User: The target is a LysR family transcriptional regulator from Eubacteriales, possibly just one domain of it.

Target sequence: MVKPMMTVDDVAEVLAYSKSHSYKIIERLNKELESKGYLTRPGMISRKYFYERTGLEMPPEEKGGTANEG

Starting binder: SSKEEAEIKEFMYEIFGKEAEKYLEMEKASPQLRKASLALYRPLLKEYKKNGKKFTADAVREIFEAFKKENPKIAIVFEYMIEKYIERLEQ

Modelled complex:
């Protein structure tokens, strides 16, 4: 089952980044969400928003998790 | 190409030292990240070579702004790296 939220480790794995750089990316994405009125948690980001906002293509395995959208 | 890759590595190590290894690993994470990385690093390499293997912070800013215009979504992945790069150039 694909988690709906990504941690710093999850983002670091996707990007091959360090944890500190991945935390910065999550921080910036969360600032955007907060500016839109959403509540956020440090070090965590919506998997859907991460891929939508970065434009990265979600792997087919992770797309299976979005099959629960309805 | 291998020649282009070597030149990109050279300027990345010049600016970031050993930390360059982490930024260069991102190119291997997916074809999409590789394509985006090259779209950023090629203009940077061209400027680096044009200016005798030196950069100005302003030139890097201009290049990144152009990159963001062409790659508005993926650019967020590179912003922190570029900010660190500019900081080092201004020191």
């Amino acid at each position: 089952m694909v988690k709906p939220m990504m941690t710093v480790d999850d983002v670091a794995e996707v990007l091959a980044y360090s944890k500190s750089h991945s935390y910065k990316i999550i921080e910036r994405l969360n600032k955007e969400l907060e500016s839109k009125g959403y509540l956020t948690r440090p070090g965590m980001i919506s998997r859907k928003y991460f891929y939508e906002r970065t434009g990265l293509e979600m792997p087919p395995e992770e797309k299976g998790g979005t099959a629960n959208e309805g | 190409s291998s020649k282009e890759e070597a030149e990109i590595k050279e300027f990345m190590y010049e600016i970031f030292g050993k930390e360059a290894e982490k930024y260069l690993e991102m190119e291997k994470a997916s074809p999409q990240l590789r394509k985006a990385s090259l779209a950023l690093y090629r203009p940077l390499l061209k400027e680096y070579k044009k200016n005798g293997k030196k950069f100005t912070a302003d030139a890097v800013r201009e290049i990144f702004e152009a990159f963001k215009k062409e790659n508005p979504k993926i650019a967020i992945v590179f912003e922190y790296m570029i900010e660190k790069y500019i900081e080092r150039l201004e020191q």

All structures and effects on binding here come from computation, not experiment.

Would you expect V77A in the binder to destabilise the complex?

Model: Yes, the complex is likely destabilised. Val77, in the binder's fifth helix, rests against the target's Leu15, Tyr17 and Thr54. Alanine keeps the backbone hydrogen bond to Tyr17 but loses that packing, probably because one methyl group cannot fill the space. The starting design remains the running best.

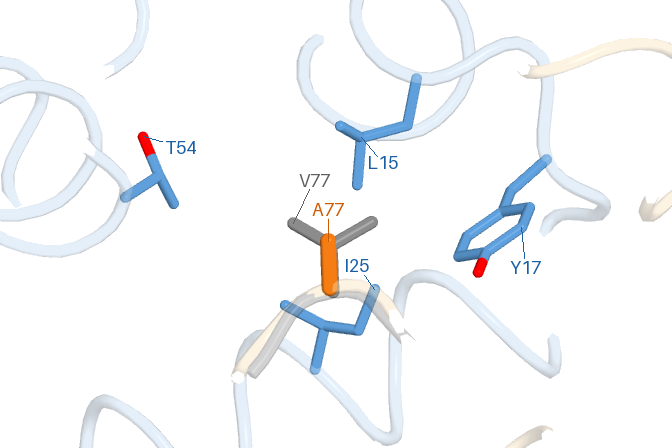
V77A beside target Leu15, Tyr17, Ile25 and Thr54, with the old side chain gray, the new one orange and target residues blue. These views use one predicted model apiece and draw its polar contacts as dashes; the text counts only contacts that most of the models share.

User: Gain, loss or no change from Y23E?

Model: A predicted gain. Tyr23, in the binder's second helix, lies against target Tyr17 and His21 and hydrogen-bonds to the histidine. Glutamate gives up the Tyr17 contact but hydrogen-bonds to both Ser18 and His21, which suggests a carboxylate suits this polar patch. Binder Met81 also meets His21, although a few nonpolar contacts elsewhere disappear. Y23E is carried forward.

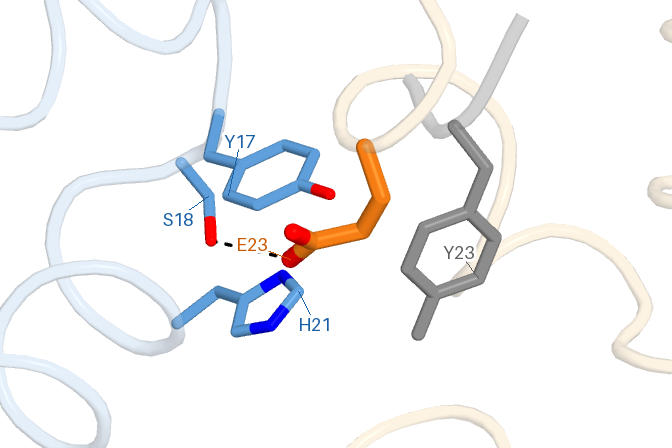
Y23E with target Tyr17, Ser18 and His21.

User: Does binding survive E23H and V77T together intact?

Model: No, it is predicted to weaken. Binder His23 only grazes the target, losing glutamate's hydrogen bonds to Ser18 and His21. Thr77 still touches target Leu15 and Thr54 but brings a hydroxyl into largely nonpolar surroundings, and its backbone hydrogen bond moves from Tyr17 to His21. Either mutation could be responsible, and neither is kept.

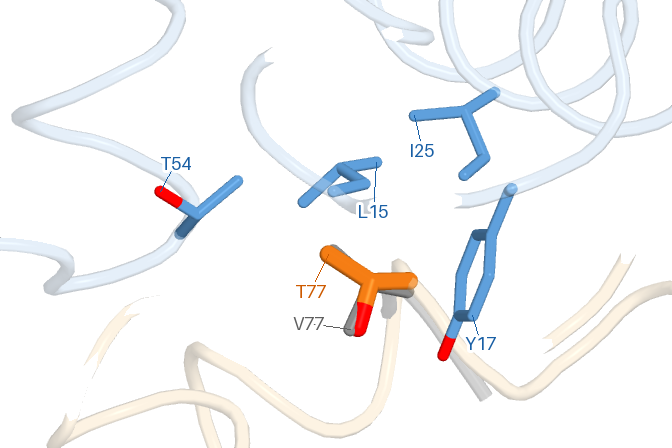
V77T with target Leu15, Tyr17, Ile25 and Thr54.

User: How does F78V affect the binder's recognition of the target?

Model: Predicted recognition looks essentially the same. Binder Phe78 only brushes target Tyr17, and valine stays similarly peripheral, so the ring seems to contribute little to the interface. Next door, binder Val77 gains packing against Tyr17 and shifts its backbone hydrogen bond to His21. The running best keeps Phe78.

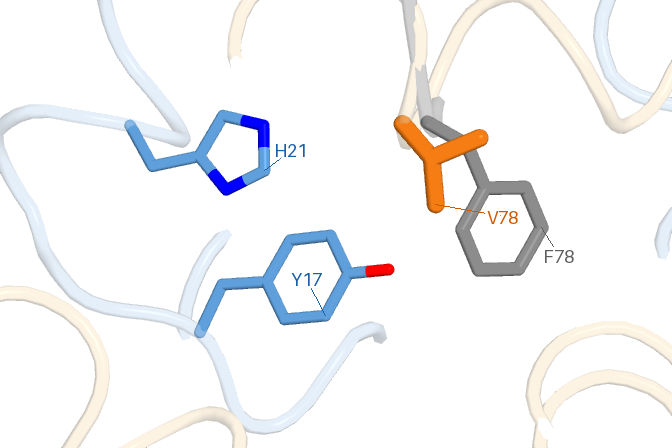
F78V with target Tyr17 and His21.

User: Should I expect I76Q to leave binding intact, or change it?

Model: Expect it to change, much for the worse. Ile76, in the binder's fifth helix, leans on target Arg53. With glutamine, the binder cannot be placed reliably, so its new contacts are unknown. A polar amide may be a poor substitute for a branched hydrocarbon against the nonpolar stem of arginine. Ile76 stays.

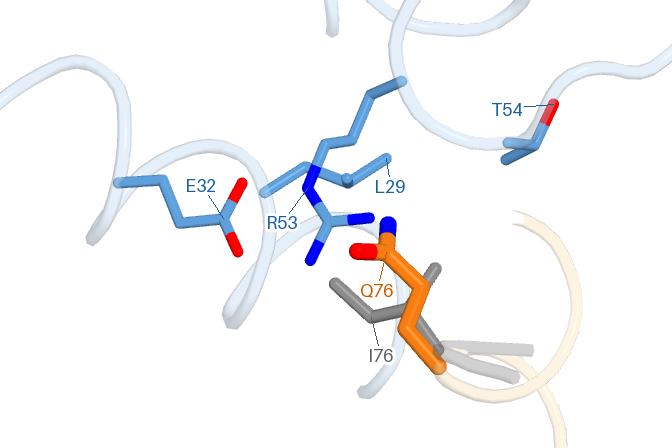
I76Q laid onto the earlier design's pose, with target Leu29, Glu32, Arg53 and Thr54.

User: Would you expect K22D with F55L to destabilise the complex?

Model: No, the complex is likely stabilised. Binder residue 22 only skims target Tyr17 and Ser18 as either lysine or aspartate, and loop residue 55 has no lasting target contact in either form. Binder Val77 gains packing against Tyr17, but the contacts do not show which mutation helps. Both join Y23E in the running best.

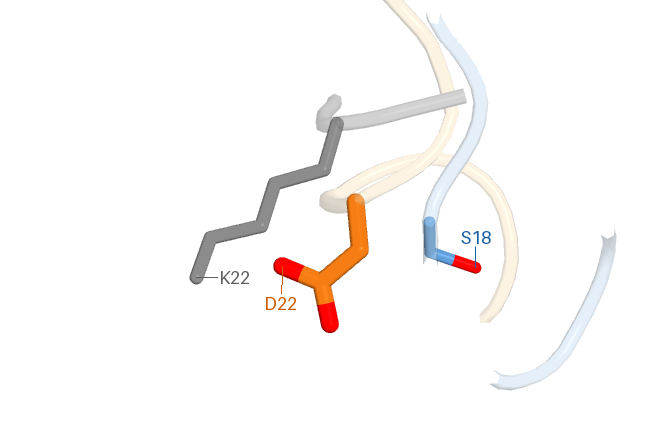
K22D with target Ser18.

User: Gain, loss or no change from P72K?

Model: No change is predicted. Pro72 sits in a binder loop just before the fifth helix and hardly reaches target Arg53. Lysine is equally remote, which may be why its positive charge costs nothing apparent. The running best keeps proline.

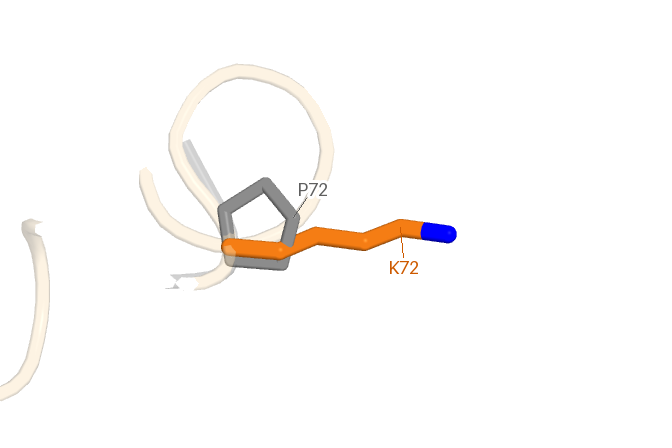
P72K, with no target residue close enough to be drawn.

User: Does binding survive E83W intact?

Model: Yes, essentially intact in the prediction. Glu83, in the binder's fifth helix, forms a salt bridge with target Arg28, whereas tryptophan finds no stable partner. Binder Ile76 picks up contact with Arg28 and may compensate, or the bridge may simply be worth little, as is common for exposed ion pairs. E83W is not adopted.

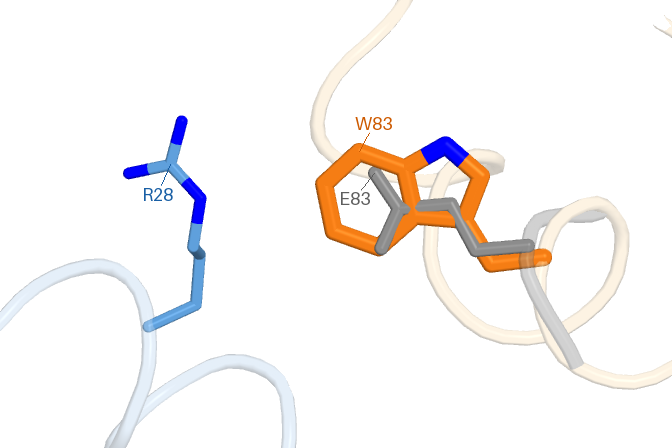
E83W with target Arg28.

User: What does E25V do to recognition of the target?

Model: Modelled recognition is about the same. Glu25, in the binder's second helix, only grazes target Ala16, and valine does likewise. Neither a charge nor a nonpolar branch seems to find much to work with at this edge. The running best is unchanged.

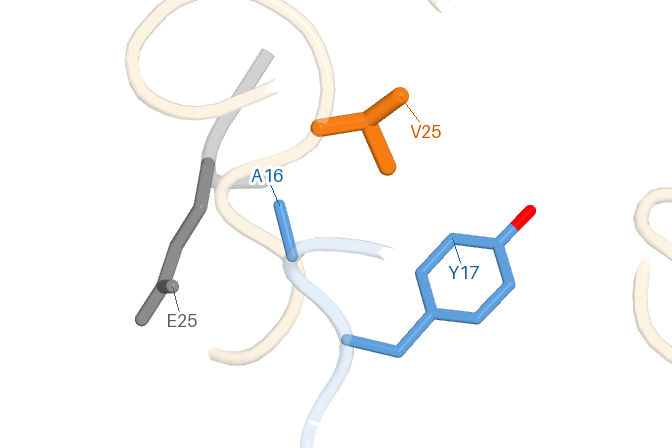
E25V with target Ala16 and Tyr17.

User: Should I expect E23L to leave binding intact, or change it?

Model: Expect a large change for the worse. Binder Glu23 hydrogen-bonds to target Ser18 and His21 and lies against the histidine ring. Leucine's side chain cannot form hydrogen bonds, and it holds no consistent contact with the target. Losing the polar link to this patch is a plausible cause. Glu23 stays.

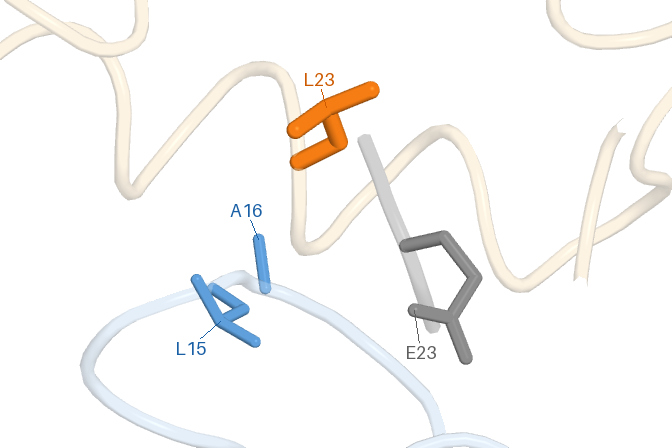
E23L with the old binder laid onto the new pose, showing target Leu15 and Ala16.

User: Would you expect P72E with Y80W to destabilise the complex?

Model: No, complex stability likely stays the same. Binder Glu72 remains at the fringe of target Arg53, as proline was. In the fifth helix, Trp80 covers the same target residues as tyrosine: His21, Lys24 and Arg28. Either aromatic ring seems able to lie along the histidine and the two long basic side chains. Neither mutation is carried forward.

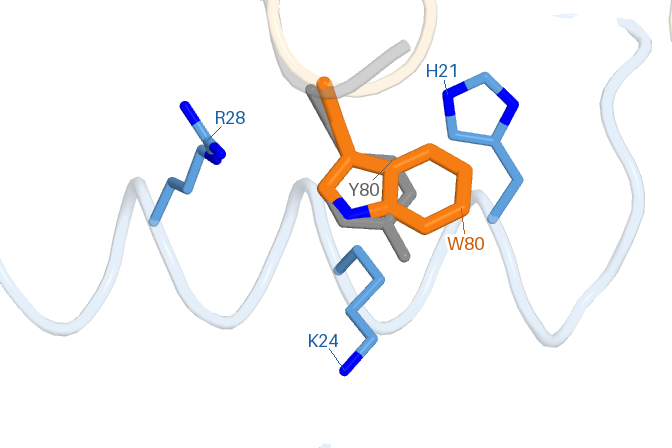
Y80W with target His21, Lys24 and Arg28.

User: Gain, loss or no change from I74F?

Model: A predicted loss. Binder Ile74 nestles against target Leu56, and its backbone hydrogen-bonds to the backbone of Thr54. Phenylalanine keeps the Leu56 contact but loses that bond, perhaps because its bulkier ring holds the chains apart. A new contact between binder Ile76 and target Leu29 does not make up for it. Ile74 stays.

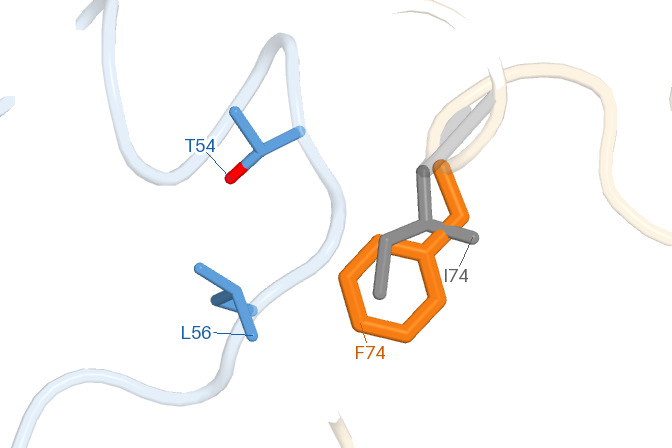
I74F with target Thr54 and Leu56.

User: Does binding survive E23T intact?

Model: Yes, it is predicted to hold about level. Binder Thr23 loses the hydrogen bonds to target Ser18 and His21 and merely brushes Tyr17. However, binder Asp22 now touches Tyr17 and hydrogen-bonds to His21 and the Ser18 backbone. The neighbouring carboxylate appears to take over, a rescue not seen with leucine. The running best keeps Glu23.

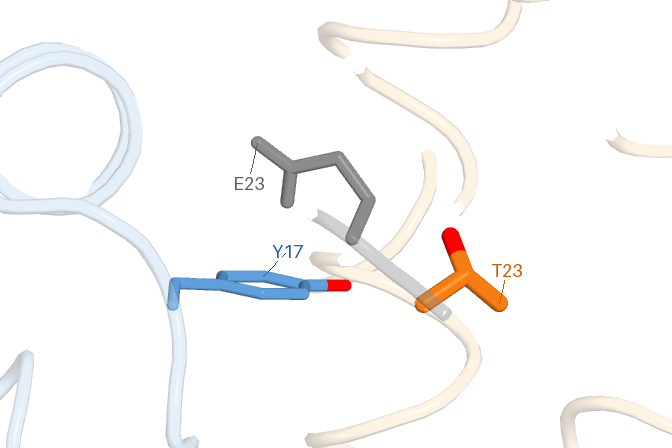
E23T with the old binder laid onto the new pose, showing target Tyr17.

User: How do E23Y and K73D together affect recognition?

Model: Recognition is predicted to suffer. Restored binder Tyr23 contacts target Tyr17 and His21 but lacks the hydrogen bond to Ser18. In the fifth helix, Asp73 keeps lysine's backbone bond to target Arg53 and its contact with Thr54, but loses the Gly55 contact and the hydrogen bond to the Glu52 backbone. Since tyrosine already fared worse than glutamate at 23, the cost of K73D itself is unclear. Both are dropped.

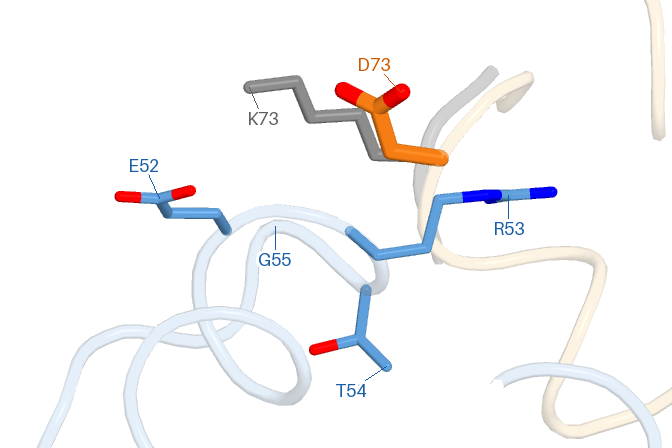
K73D with target Glu52, Arg53, Thr54 and Gly55.

User: Should I expect K28M with P72I to leave binding intact, or change it?

Model: Expect it to change for the worse. Lys28, in the binder's second helix, scarcely touches target Ala16, and methionine has no persistent contact. Binder Ile72 stays marginal to target Arg53. Binder Ile74 and Ile76 even gain packing, so the contacts neither explain the result nor single out a mutation. The running best stands.

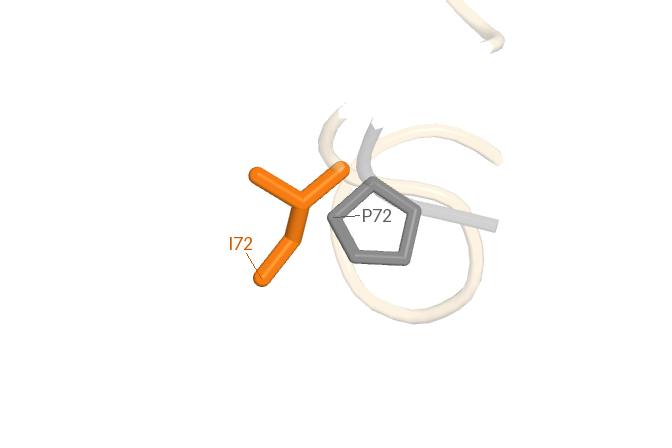
P72I, with no target residue close enough to be drawn.

User: Would you expect V77M to destabilise the complex?

Model: Yes, it is likely destabilised. Binder Met77 keeps valine's contacts with target Leu15 and Thr54 and reaches Ile25, but no longer packs against Tyr17, although the backbone hydrogen bond remains. As alanine also did worse, the site seems to prefer valine's compact, branched shape to a smaller or longer side chain. Val77 stays.

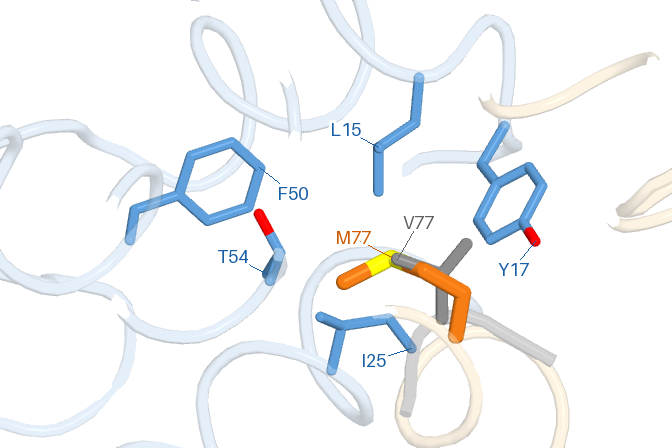
V77M with target Leu15, Tyr17, Ile25, Phe50 and Thr54.

User: Gain, loss or no change from Y80R?

Model: A loss is predicted. Binder Tyr80 spans target His21, Lys24 and Arg28. Arginine retains only the Lys24 packing and puts a positive charge near Arg28. Repulsion and the missing aromatic surface probably both matter, consistent with tryptophan being tolerated earlier. The running best keeps Tyr80.

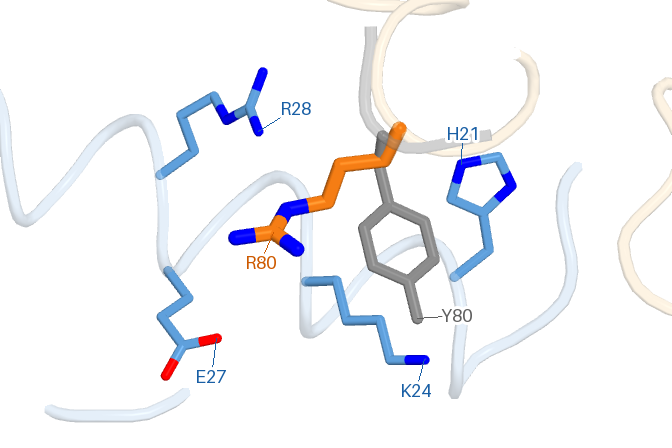
Y80R with target His21, Lys24, Glu27 and Arg28.

User: Does binding survive E23Y with E25D intact?

Model: No, predicted binding weakens. Binder Tyr23 touches target His21 but makes neither of glutamate's hydrogen bonds, and binder Met81 loses contact with that histidine. Asp25 gains a backbone-to-backbone hydrogen bond with target Ala16, and binder Asp22 engages Ser18. The result fits the earlier preference for glutamate over tyrosine, though this step does not isolate either mutation. Neither is kept.

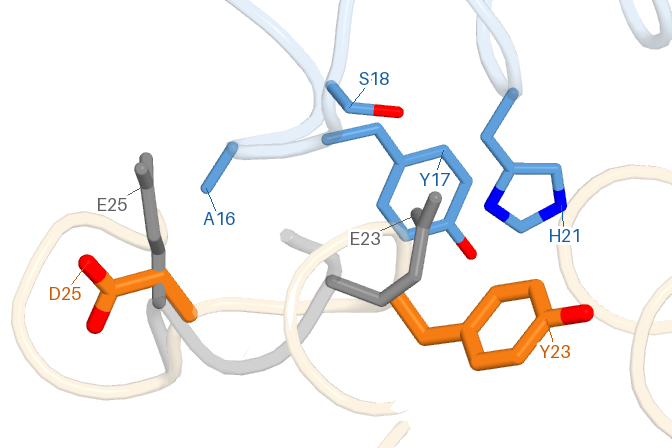
E23Y and E25D with target Ala16, Tyr17, Ser18 and His21.

User: What does E27M do to recognition of the target?

Model: Recognition is predicted to improve. Residue 27, in the binder's second helix, has no sustained target contact as glutamate or methionine. Binder Asp22, however, now settles against target Tyr17 and Ser18 and hydrogen-bonds to the Ser18 backbone, while binder Val77 loses its backbone bond to Tyr17. The benefit looks indirect, perhaps through how the second helix sits. E27M joins the running best.

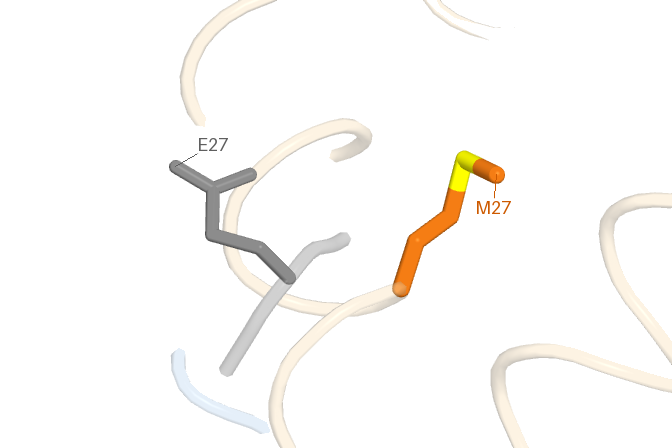
E27M with the old binder laid onto the new pose and no target residue close enough to be drawn.

User: Which design is best overall?

Model: The one carrying K22D, Y23E, E27M and F55L. Its predicted binding is far better than that of the starting design, and its interface is modelled with confidence.

Final binder: SSKEEAEIKEFMYEIFGKEAEDELEMMKASPQLRKASLALYRPLLKEYKKNGKKLTADAVREIFEAFKKENPKIAIVFEYMIEKYIERLEQ

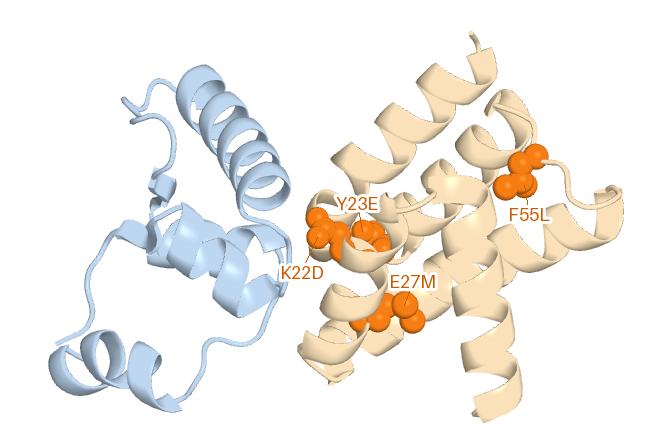
The whole final complex, with the target pale blue, the binder pale orange and the side chains that differ from the start as orange spheres.

User: What does this target want from a binder?

Model: The predictions favor hydrogen-bond acceptors at binder positions 22 and 23, facing target Tyr17, Ser18 and His21. In the final model, Asp22 bonds to Ser18 and His21, while Glu23 bonds to Tyr17. Threonine is tolerated at 23 when Asp22 takes over, but tyrosine does worse and leucine far worse.

Along the fifth helix, they favor branched nonpolar side chains that fit closely: Ile74 against target Leu56, with its backbone bonded to Thr54; Ile76 against Leu29, Arg53 and Thr54; and Val77 against Tyr17 and Thr54. Position 80 suits an aromatic ring over target His21 and Lys24. The predictions argue against phenylalanine at 74, glutamine at 76, alanine or methionine at 77, and arginine at 80, close to the target's Arg28.

Binder Met26, Gln32, Leu33, Lys73, Glu79 and Met81 also contact the target, but none is tested alone. Binder positions 25, 72, 78 and 83 each accept a single substitution with little predicted effect, even at the cost of Glu83's salt bridge. Finally, the predictions favor methionine at 27, which suggests that a residue without steady target contact can still influence how its neighbours meet the target.